# Binder replacements against methylenetetrahydrofolate reductase

The target is methylenetetrahydrofolate reductase from Fusobacteriales.

Target sequence: MKNKVEAGTDFLTSQMFFDNDIFIKFKEKAEKLDIKVPLVAGIMPVTNAKQIKRIIELSKCSVPQKLDKLLEKYGDNPESMKKAGIMYASEQIIELLAYGIKGIHIYTMNKPEIAKEIMKNIEFAR

Starting minibinder: GNYTIDEMKQFLSSVTVEVEANGTYFEIEADDPDADLEEFSEEEIIELFNSFRELFDEVREMFERQ

The predicted pose of the binder on its target:
């Protein structure tokens, strides 16, 4: 996971991750280093199996077994993969909010309907 | 307003919506920096642009309530 800090910003935004433990460990390290800038979790919905496999190869992101099984089972069915990816990203966000994370960044990759469904799913968690 | 196709492409490549509710920030990034919008037809650009405008309006309404 790589971090971005820009001059004049009030927060750090992570690269996408599929295992919330990676972000939580990053947060713990930032706290130990006394970094007070708010952290924003970068979430990428996994709704297209071909696209995500390419991203994983390029970024070397860790893939939890739970996500790998969803890709294996549903990856060849676009409608099923879309629904599974929406639910996976929604659950990631809900868990992060429960951990006290104050910022969520959603990468839509030009698919606004996916973000819409995610926002509906998490509306009550705010 | 009316938007040209080029303005729509610029919107799609550069806009992020920031919404704050109850001390929590939500950012929604339209852009796919690796997508080639030049491969999209004008109809596809218009549809995508309007879909994001609708999304951002809905998210603002949903999250601006107290």
């Amino acid at each position: 996971m790589k971090n971005k800090v820009e001059a004049g910003t009030d927060f750090l935004t992570s690269q996408m991750f599929f295992d919330n433990d990676i972000f939580i460990k990053f947060k713990e390290k930032a706290e130990k280093l006394d970094i007070k800038v708010p952290l924003v979790a970068g979430i990428m919905p996994v709704t297209n199996a071909k696209q995500i496999k390419r991203i994983i190869e390029l970024s070397k992101c860790s893939v939890p077994q739970k996500l790998d099984k969803l890709l294996e089972k549903y990856g060849d069915n676009p409608e099923s993969m879309k629904k599974a990816g929406i639910m996976y990203a929604s659950e990631q966000i809900i868990e992060l909010l429960a951990y006290g994370i104050k910022g969520i960044h959603i990468y839509t990759m030009n698919k606004p309907e996916i973000a819409k469904e995610i926002m509906k799913n998490i509306e009550f968690a705010r | 307003g009316n938007y040209t196709i080029d303005e729509m492409k610029q919107f799609l490549s550069s806009v992020t919506v920031e919404v704050e509710a109850n001390g929590t920030y939500f950012e929604i990034e339209a852009d796919d920096p690796d997508a080639d919008l030049e491969e999209f037809s004008e109809e596809e650009i218009i549809e995508l642009f309007n879909s994001f405008r609708e999304l951002f309006d809905e998210v603002r309404e949903m999250f601006e309530r107290q």

All structures and outcomes here come from computational prediction, not from an assay.

## Step 1: D to P at position 31

Is the P31 variant predicted to bind more strongly or more weakly than the starting design? More strongly, so it becomes the parent sequence, the best design so far.

In this binder loop, both D31 and P31 only graze target M109 and N110. Elsewhere, binder M62 gains contact with target M119. Proline restricts the backbone and may help by steadying the loop.

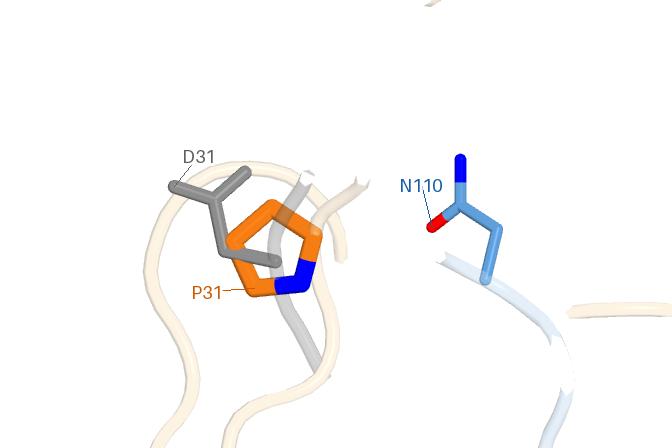
D to P at position 31 near target N110, with the old side chain gray, the new one orange and the target blue. In every panel, a dashed line is a polar contact in that particular model; some don't hold up in repeat predictions, and the text doesn't count them.

## Step 2: D to Y at position 32

True or false: this replacement changes predicted binding very little? False; it deteriorates sharply, and the parent sequence stays.

Binder D32 rests against target M109 and N110, whereas the variant cannot be placed reliably. The aromatic ring may be too bulky for this loop site.

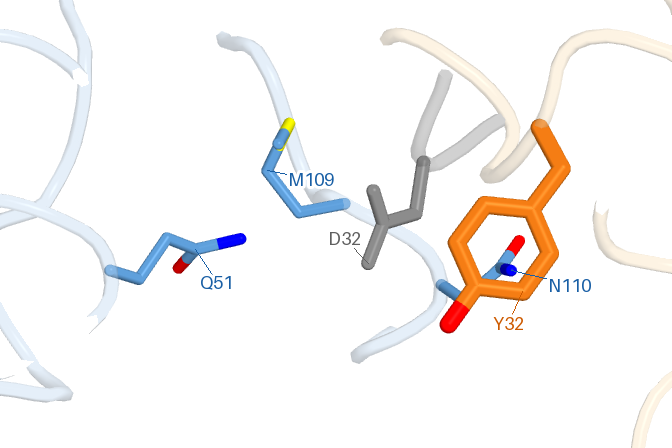
D to Y at position 32, overlaid on the parent's pose, with target Q51, M109 and N110.

## Step 3: T to L at position 24, Y to I at 25, F to H at 52

Which direction does predicted binding move with these replacements? Steeply downward, so the set is dropped.

In the parent sequence, T24 brushes target L97 and K102, Y25 pairs its backbone with target K102 and I104, and F52 lies against target T108, N110 and P112. The variant has no dependable bound arrangement, and no single replacement can be blamed.

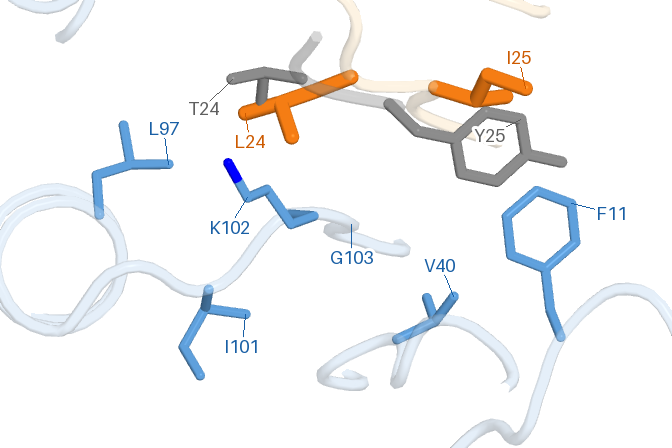
T to L at position 24 and Y to I at 25, near target F11, V40, L97 and K102.

## Step 4: L to M at position 12

Would this variant be a stronger or a weaker candidate for binding? Weaker, the prediction suggests, so L12 stays.

L12, in the binder's first helix, just reaches target N110, while methionine makes no lasting contact. A salt bridge from binder D34 to target R54 also disappears, so the effect may be indirect.

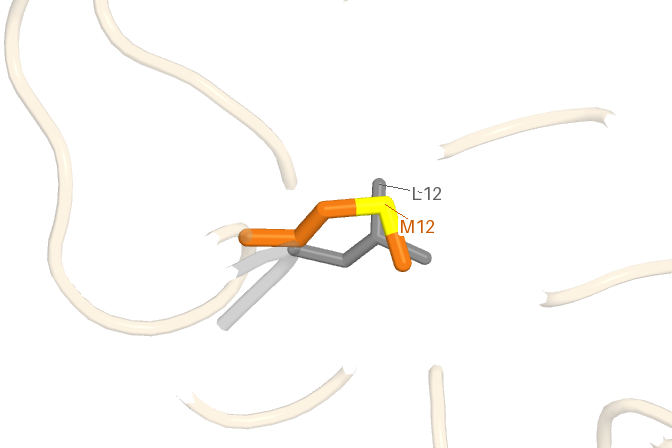
L to M at position 12, with no target residue close enough to draw.

## Step 5: L to I at position 48

Is the I48 variant modelled as a stronger or weaker binder than the parent sequence? Weaker, and it is set aside.

L48, in the binder's second helix, sits against target N110 and P112. With isoleucine, the binder's placement becomes uncertain. Branching nearer the backbone may suit this helical site less well.

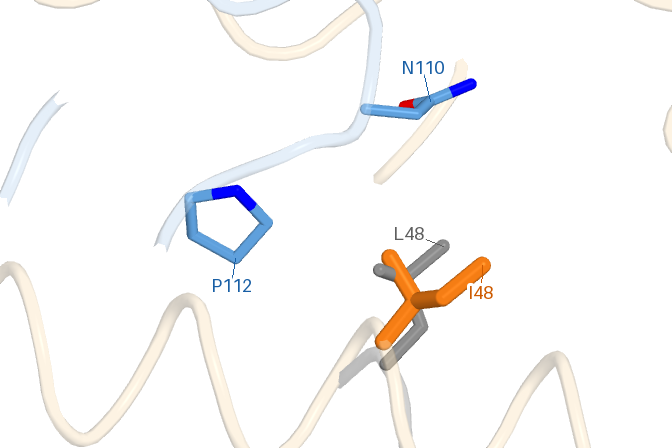
L to I at position 48, beside target N110 and P112.

## Step 6: Y to I at position 25

True or false: on its own, this replacement changes predicted binding very little? False; it improves, and I25 joins the parent sequence.

This residue of the binder's second strand keeps its backbone hydrogen bonds to target K102 and I104 but stops touching G103. Binder A21 and N22 now reach target R126, and binder F63 meets target I122. Links from binder D34 to target R54 and from binder M62 to target R126 are lost. Isoleucine favors strands and may help by settling its neighbors.

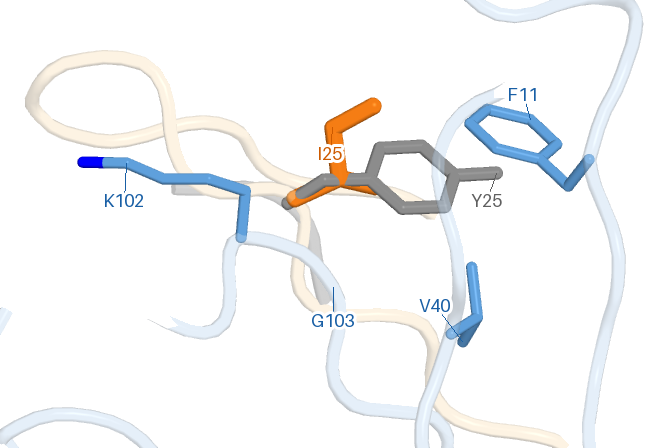
Y to I at position 25, with target F11, V40, K102 and G103.

## Step 7: P to V at position 33

Which way does computed binding move with valine here? Far downward, so P33 remains.

Binder P33 leans on target M109, while the variant finds no convincing fit. The loop may depend on the rigidity of proline's ring.

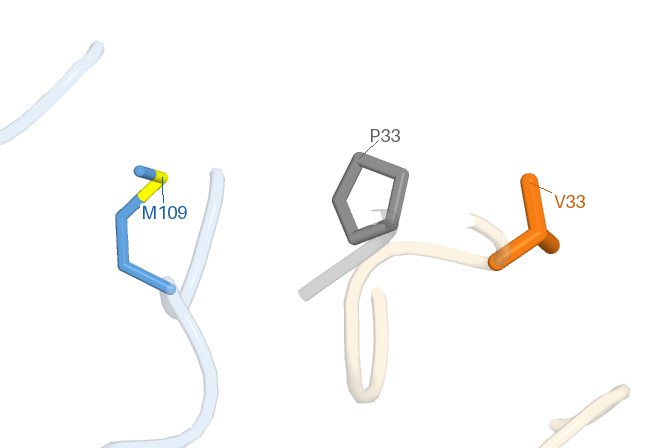
P to V at position 33, beside target M109.

## Step 8: L to D at position 55

Would aspartate here make a stronger or a weaker candidate? Much weaker, by prediction, and it is rejected.

From the binder's second helix, L55 nestles against target P112, A115 and K116. The variant cannot be positioned with confidence. A charge probably suits this largely nonpolar patch poorly, even with a lysine nearby.

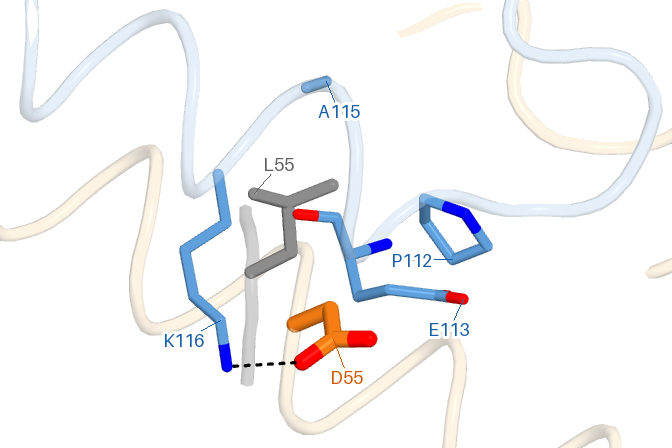
L to D at position 55, with target P112, E113, A115 and K116.

## Step 9: F to W at position 26, F to L at 52, F to M at 63

Is this variant expected to be a stronger or weaker binder? Far weaker, so all three phenylalanines stay.

Binder W26 retains the contacts with target L97, I104, M119, I122 and R126 and adds I93. However, binder L52 keeps only target P112, losing T108 and N110, and binder M63 keeps only target R126, losing M119, I122 and E123. Binder A21, N22 and I28 lose contacts too. Thinner packing plausibly explains the decline, though each replacement's share is unknown.

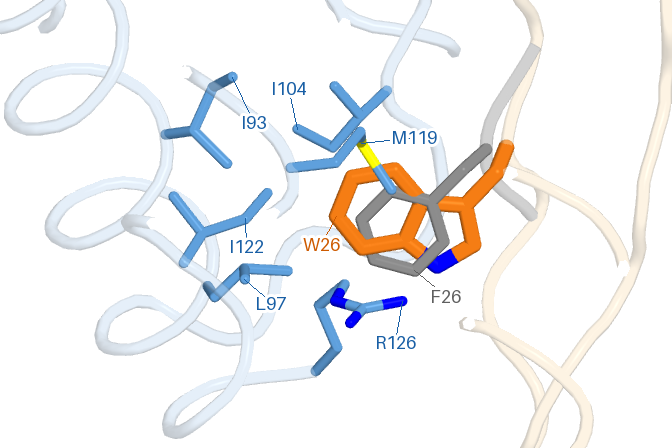
F to W at position 26, among target I93, L97, I104, M119, I122 and R126.

## Step 10: T to L at position 24, E to L at 27, E to D at 58

True or false: these replacements change modelled binding very little? False; it deteriorates, and the parent sequence stands.

Binder L24 touches target R126 as well as K102. Binder L27 keeps its backbone pairing, loses a hydrogen bond to target H105 and reaches F11. Binder D58 preserves the salt bridge to target K116 but not the packing. Some contacts form elsewhere, yet binder A21 and N22 release target R126, and binder F26 leaves target L97. These losses may outweigh the gains.

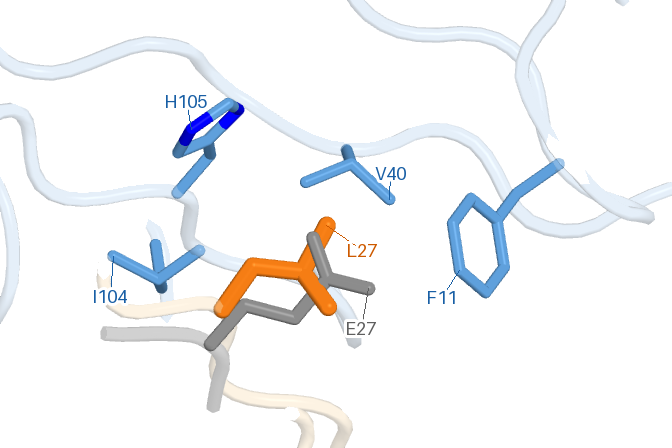
E to L at position 27, with target F11, V40, I104 and H105.

## Step 11: D to N at position 32, M to N at 62, F to H at 63

Which direction does predicted binding take with this trio? Sharply downward, and none is kept.

In the parent sequence, D32 meets target M109 and N110, M62 meets target K120 and E123, and F63 covers target M119, I122, E123 and R126. No reliable complex emerges for the variant. A more polar helix end may cover this surface poorly, but the causes cannot be separated.

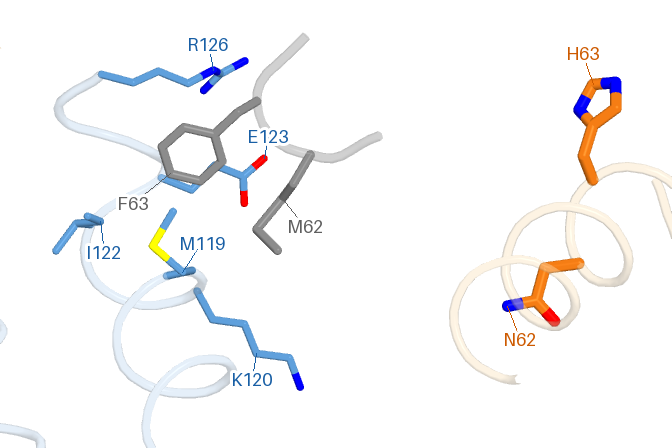
M to N at position 62 and F to H at 63, overlaid on the parent's pose, with target M119, K120, I122, E123 and R126.

## Step 12: L to W at position 37

Would tryptophan here make a stronger or a weaker candidate? Neither; it seems equivalent in prediction, so L37 stays.

Either side chain in this binder loop only skims target N110, and binder D32 loses a backbone hydrogen bond to that residue. The extra bulk apparently finds little to grip.

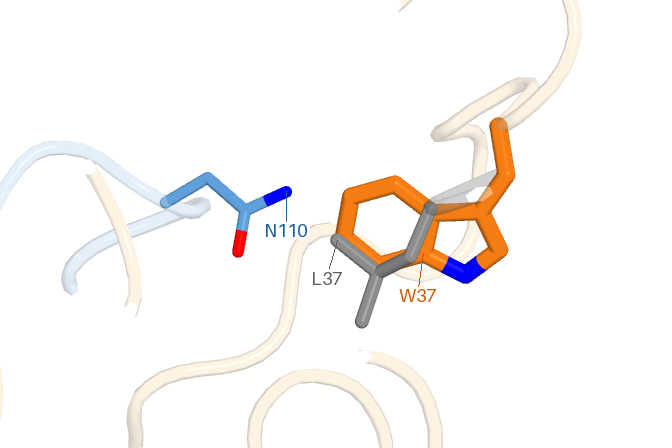
L to W at position 37, near target N110.

## Step 13: A to I at position 30

Is the I30 variant a stronger or weaker predicted binder? Much weaker, so alanine is retained.

Binder A30, just past the second strand, hydrogen-bonds through its backbone to target T108 and N110. Isoleucine leaves the binding mode unresolved, perhaps because a branched side chain obstructs this close approach.

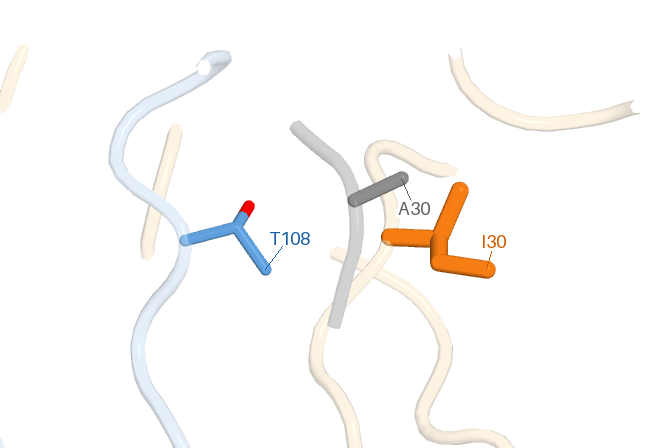
A to I at position 30, beside target T108.

## Step 14: E to L at position 27, F to Y at 52, M to R at 62

True or false: together, these replacements change computed binding very little? False; it improves, and all three enter the parent sequence.

Binder L27 gives up the hydrogen bond to target H105 but still lies against it. Binder Y52 keeps the ring's contacts and adds hydrogen bonds to target T108 and the backbone of N110 and K111. Binder R62 trades packing against target K120 and E123 for a salt bridge to E123 and a backbone hydrogen bond to R126.

Binder A30 also gains a backbone bond to target M109, while binder D32 loses one to target N110. The new polar contacts plausibly help, but no replacement earns the credit alone.

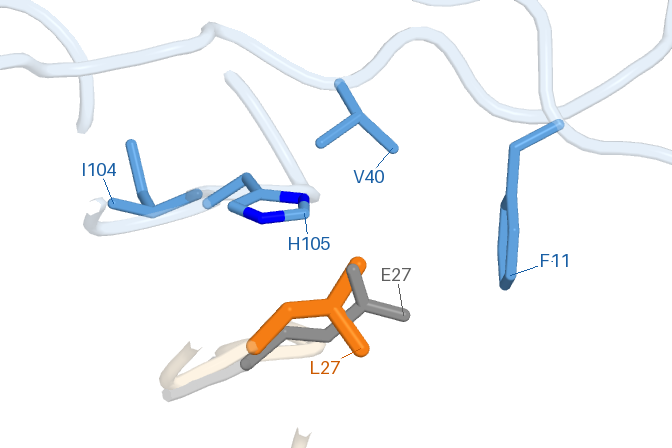
E to L at position 27, near target F11, V40, I104 and H105.

## Step 15: T to L at position 24

Which way does predicted binding move with this replacement alone? Far downward, so T24 stays.

On the binder's second strand, T24 touches target K102, and leucine adds target L97 and R126. Binder I25 and E58 gain contacts too. Yet, as in step 10, binder A21 and N22 lose target R126, and binder F26 loses target L97. Leucine seems to displace its neighbors from more useful contacts.

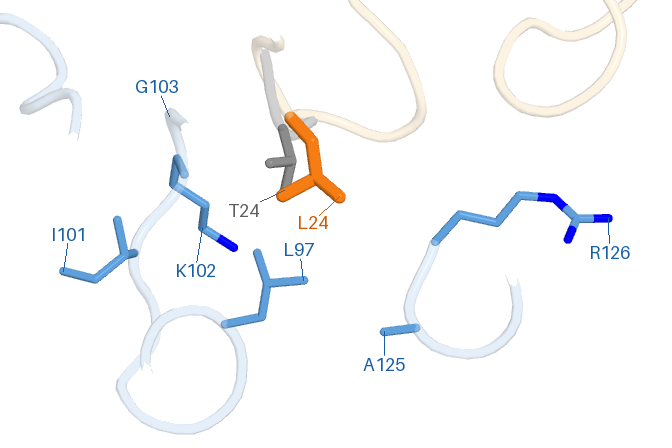
T to L at position 24, with target L97, K102 and R126.

## Step 16: S to A at position 51

Would alanine here make a stronger or a weaker candidate? Neither; the predictions are about level, and S51 remains.

Both residues touch target P112 from the binder's second helix, so the hydroxyl appears dispensable. Binder A30 loses its hydrogen bond to target T108 at no evident cost.

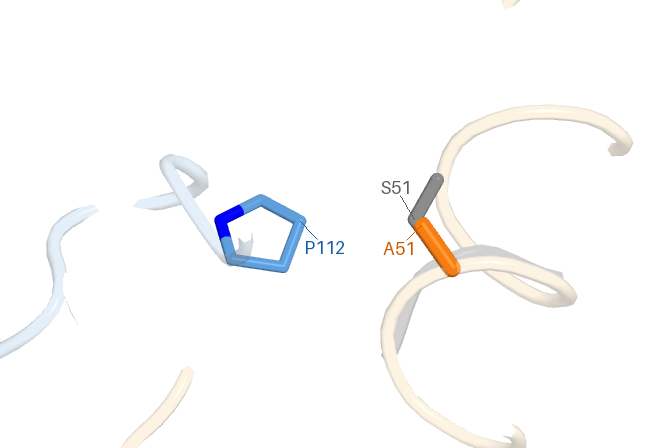
S to A at position 51, beside target P112.

## Step 17: L to H at position 12, D to S at 32, F to D at 63

Is this variant expected to bind more strongly or more weakly? Far more weakly, and it is discarded.

In the parent sequence, L12 has no persistent target contact, D32 meets target M109 and N110, and F63 covers the patch around target M119 and I122. The variant has no trustworthy placement. Charge on that nonpolar patch is one likely cause, though the other replacements may contribute.

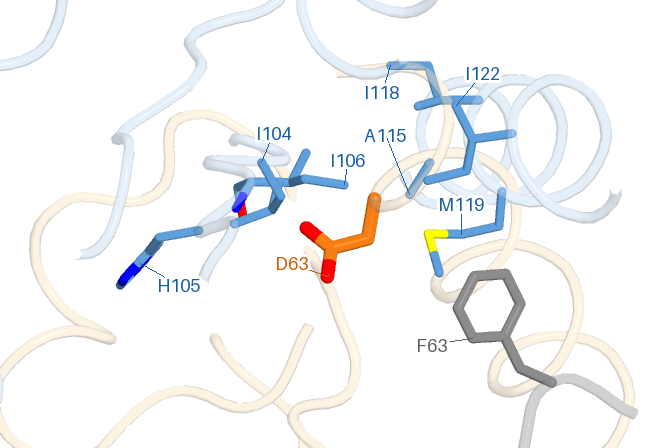
F to D at position 63, overlaid on the parent's pose, with target I104, I118, M119 and I122.

## Step 18: L to F at position 55

True or false: this replacement changes predicted binding very little? True, and the parent sequence is unchanged.

Binder F55 keeps target A115 and K116 and exchanges P112 for M119, while binder A30 and Y52 each lose a contact with target T108. The patch seems to accept a larger nonpolar group without rewarding it.

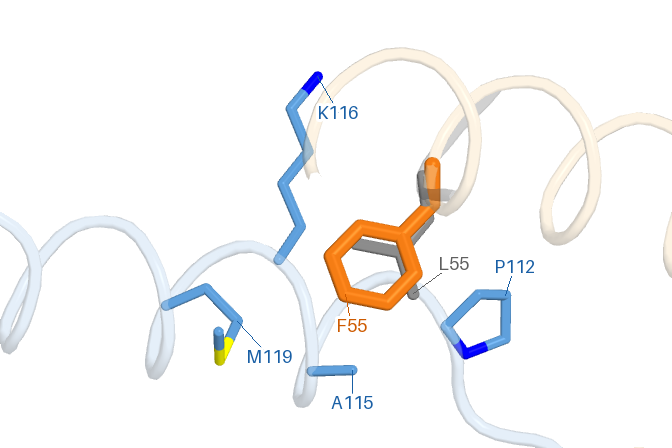
L to F at position 55, with target P112, A115, K116 and M119.

## Step 19: L to K at position 55

Which direction does modelled binding move with lysine here? Steeply downward, so L55 stays.

Leucine's fit against target P112, A115 and K116 gives way to an uncertain complex. Repulsion from target K116 may contribute, but aspartate also fails, which points to a need for nonpolar character.

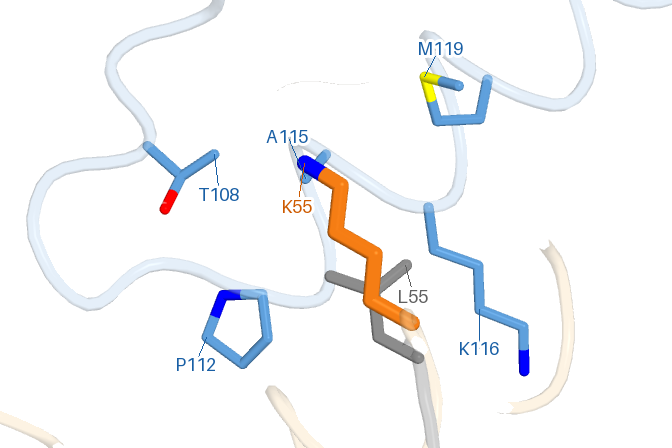
L to K at position 55, overlaid on the parent's pose, with target P112, A115, K116 and M119.

## The resulting design

The best design comes from step 14 and is predicted to bind far better than the start. It carries I25, L27, P31, Y52 and R62.

Final sequence: GNYTIDEMKQFLSSVTVEVEANGTIFLIEAPDPDADLEEFSEEEIIELFNSYRELFDEVRERFERQ

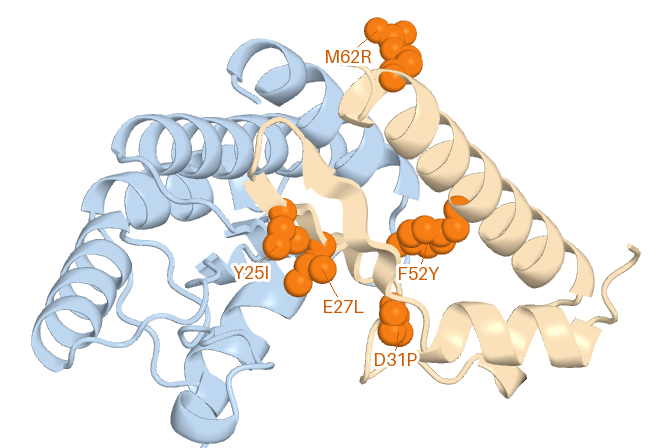
The whole final complex, with the target pale blue, the binder pale orange and the side chains that differ from the start as orange spheres.

## What this target wants from a binder

The predictions favor a binder strand whose backbone, at positions 25, 27 and 29, pairs with target K102, I104, I106 and T108. Isoleucine is preferred over tyrosine at 25. Nonpolar binder F26 and I28 cover target L97, I104, M119 and I122, while binder E29 hydrogen-bonds to target H105. The following binder loop fares best with small A30, compact D32 and prolines at 31 and 33.

Along the binder's second helix, the predictions favor leucine at 48, an aromatic ring at 52, a nonpolar residue at 55 and phenylalanine at 63. Salt bridges from binder E58 and R62 to target K116 and E123 border this packing, and binder Y52 adds hydrogen bonds, although binder L27, Y52 and R62 are supported only as a set.

The predictions argue against either charge at binder position 55, bulk at 30 or 32, valine at 33, isoleucine at 48 and methionine at 12. They also disfavor leucine at 24, whose added contacts appear to come at its neighbors' expense.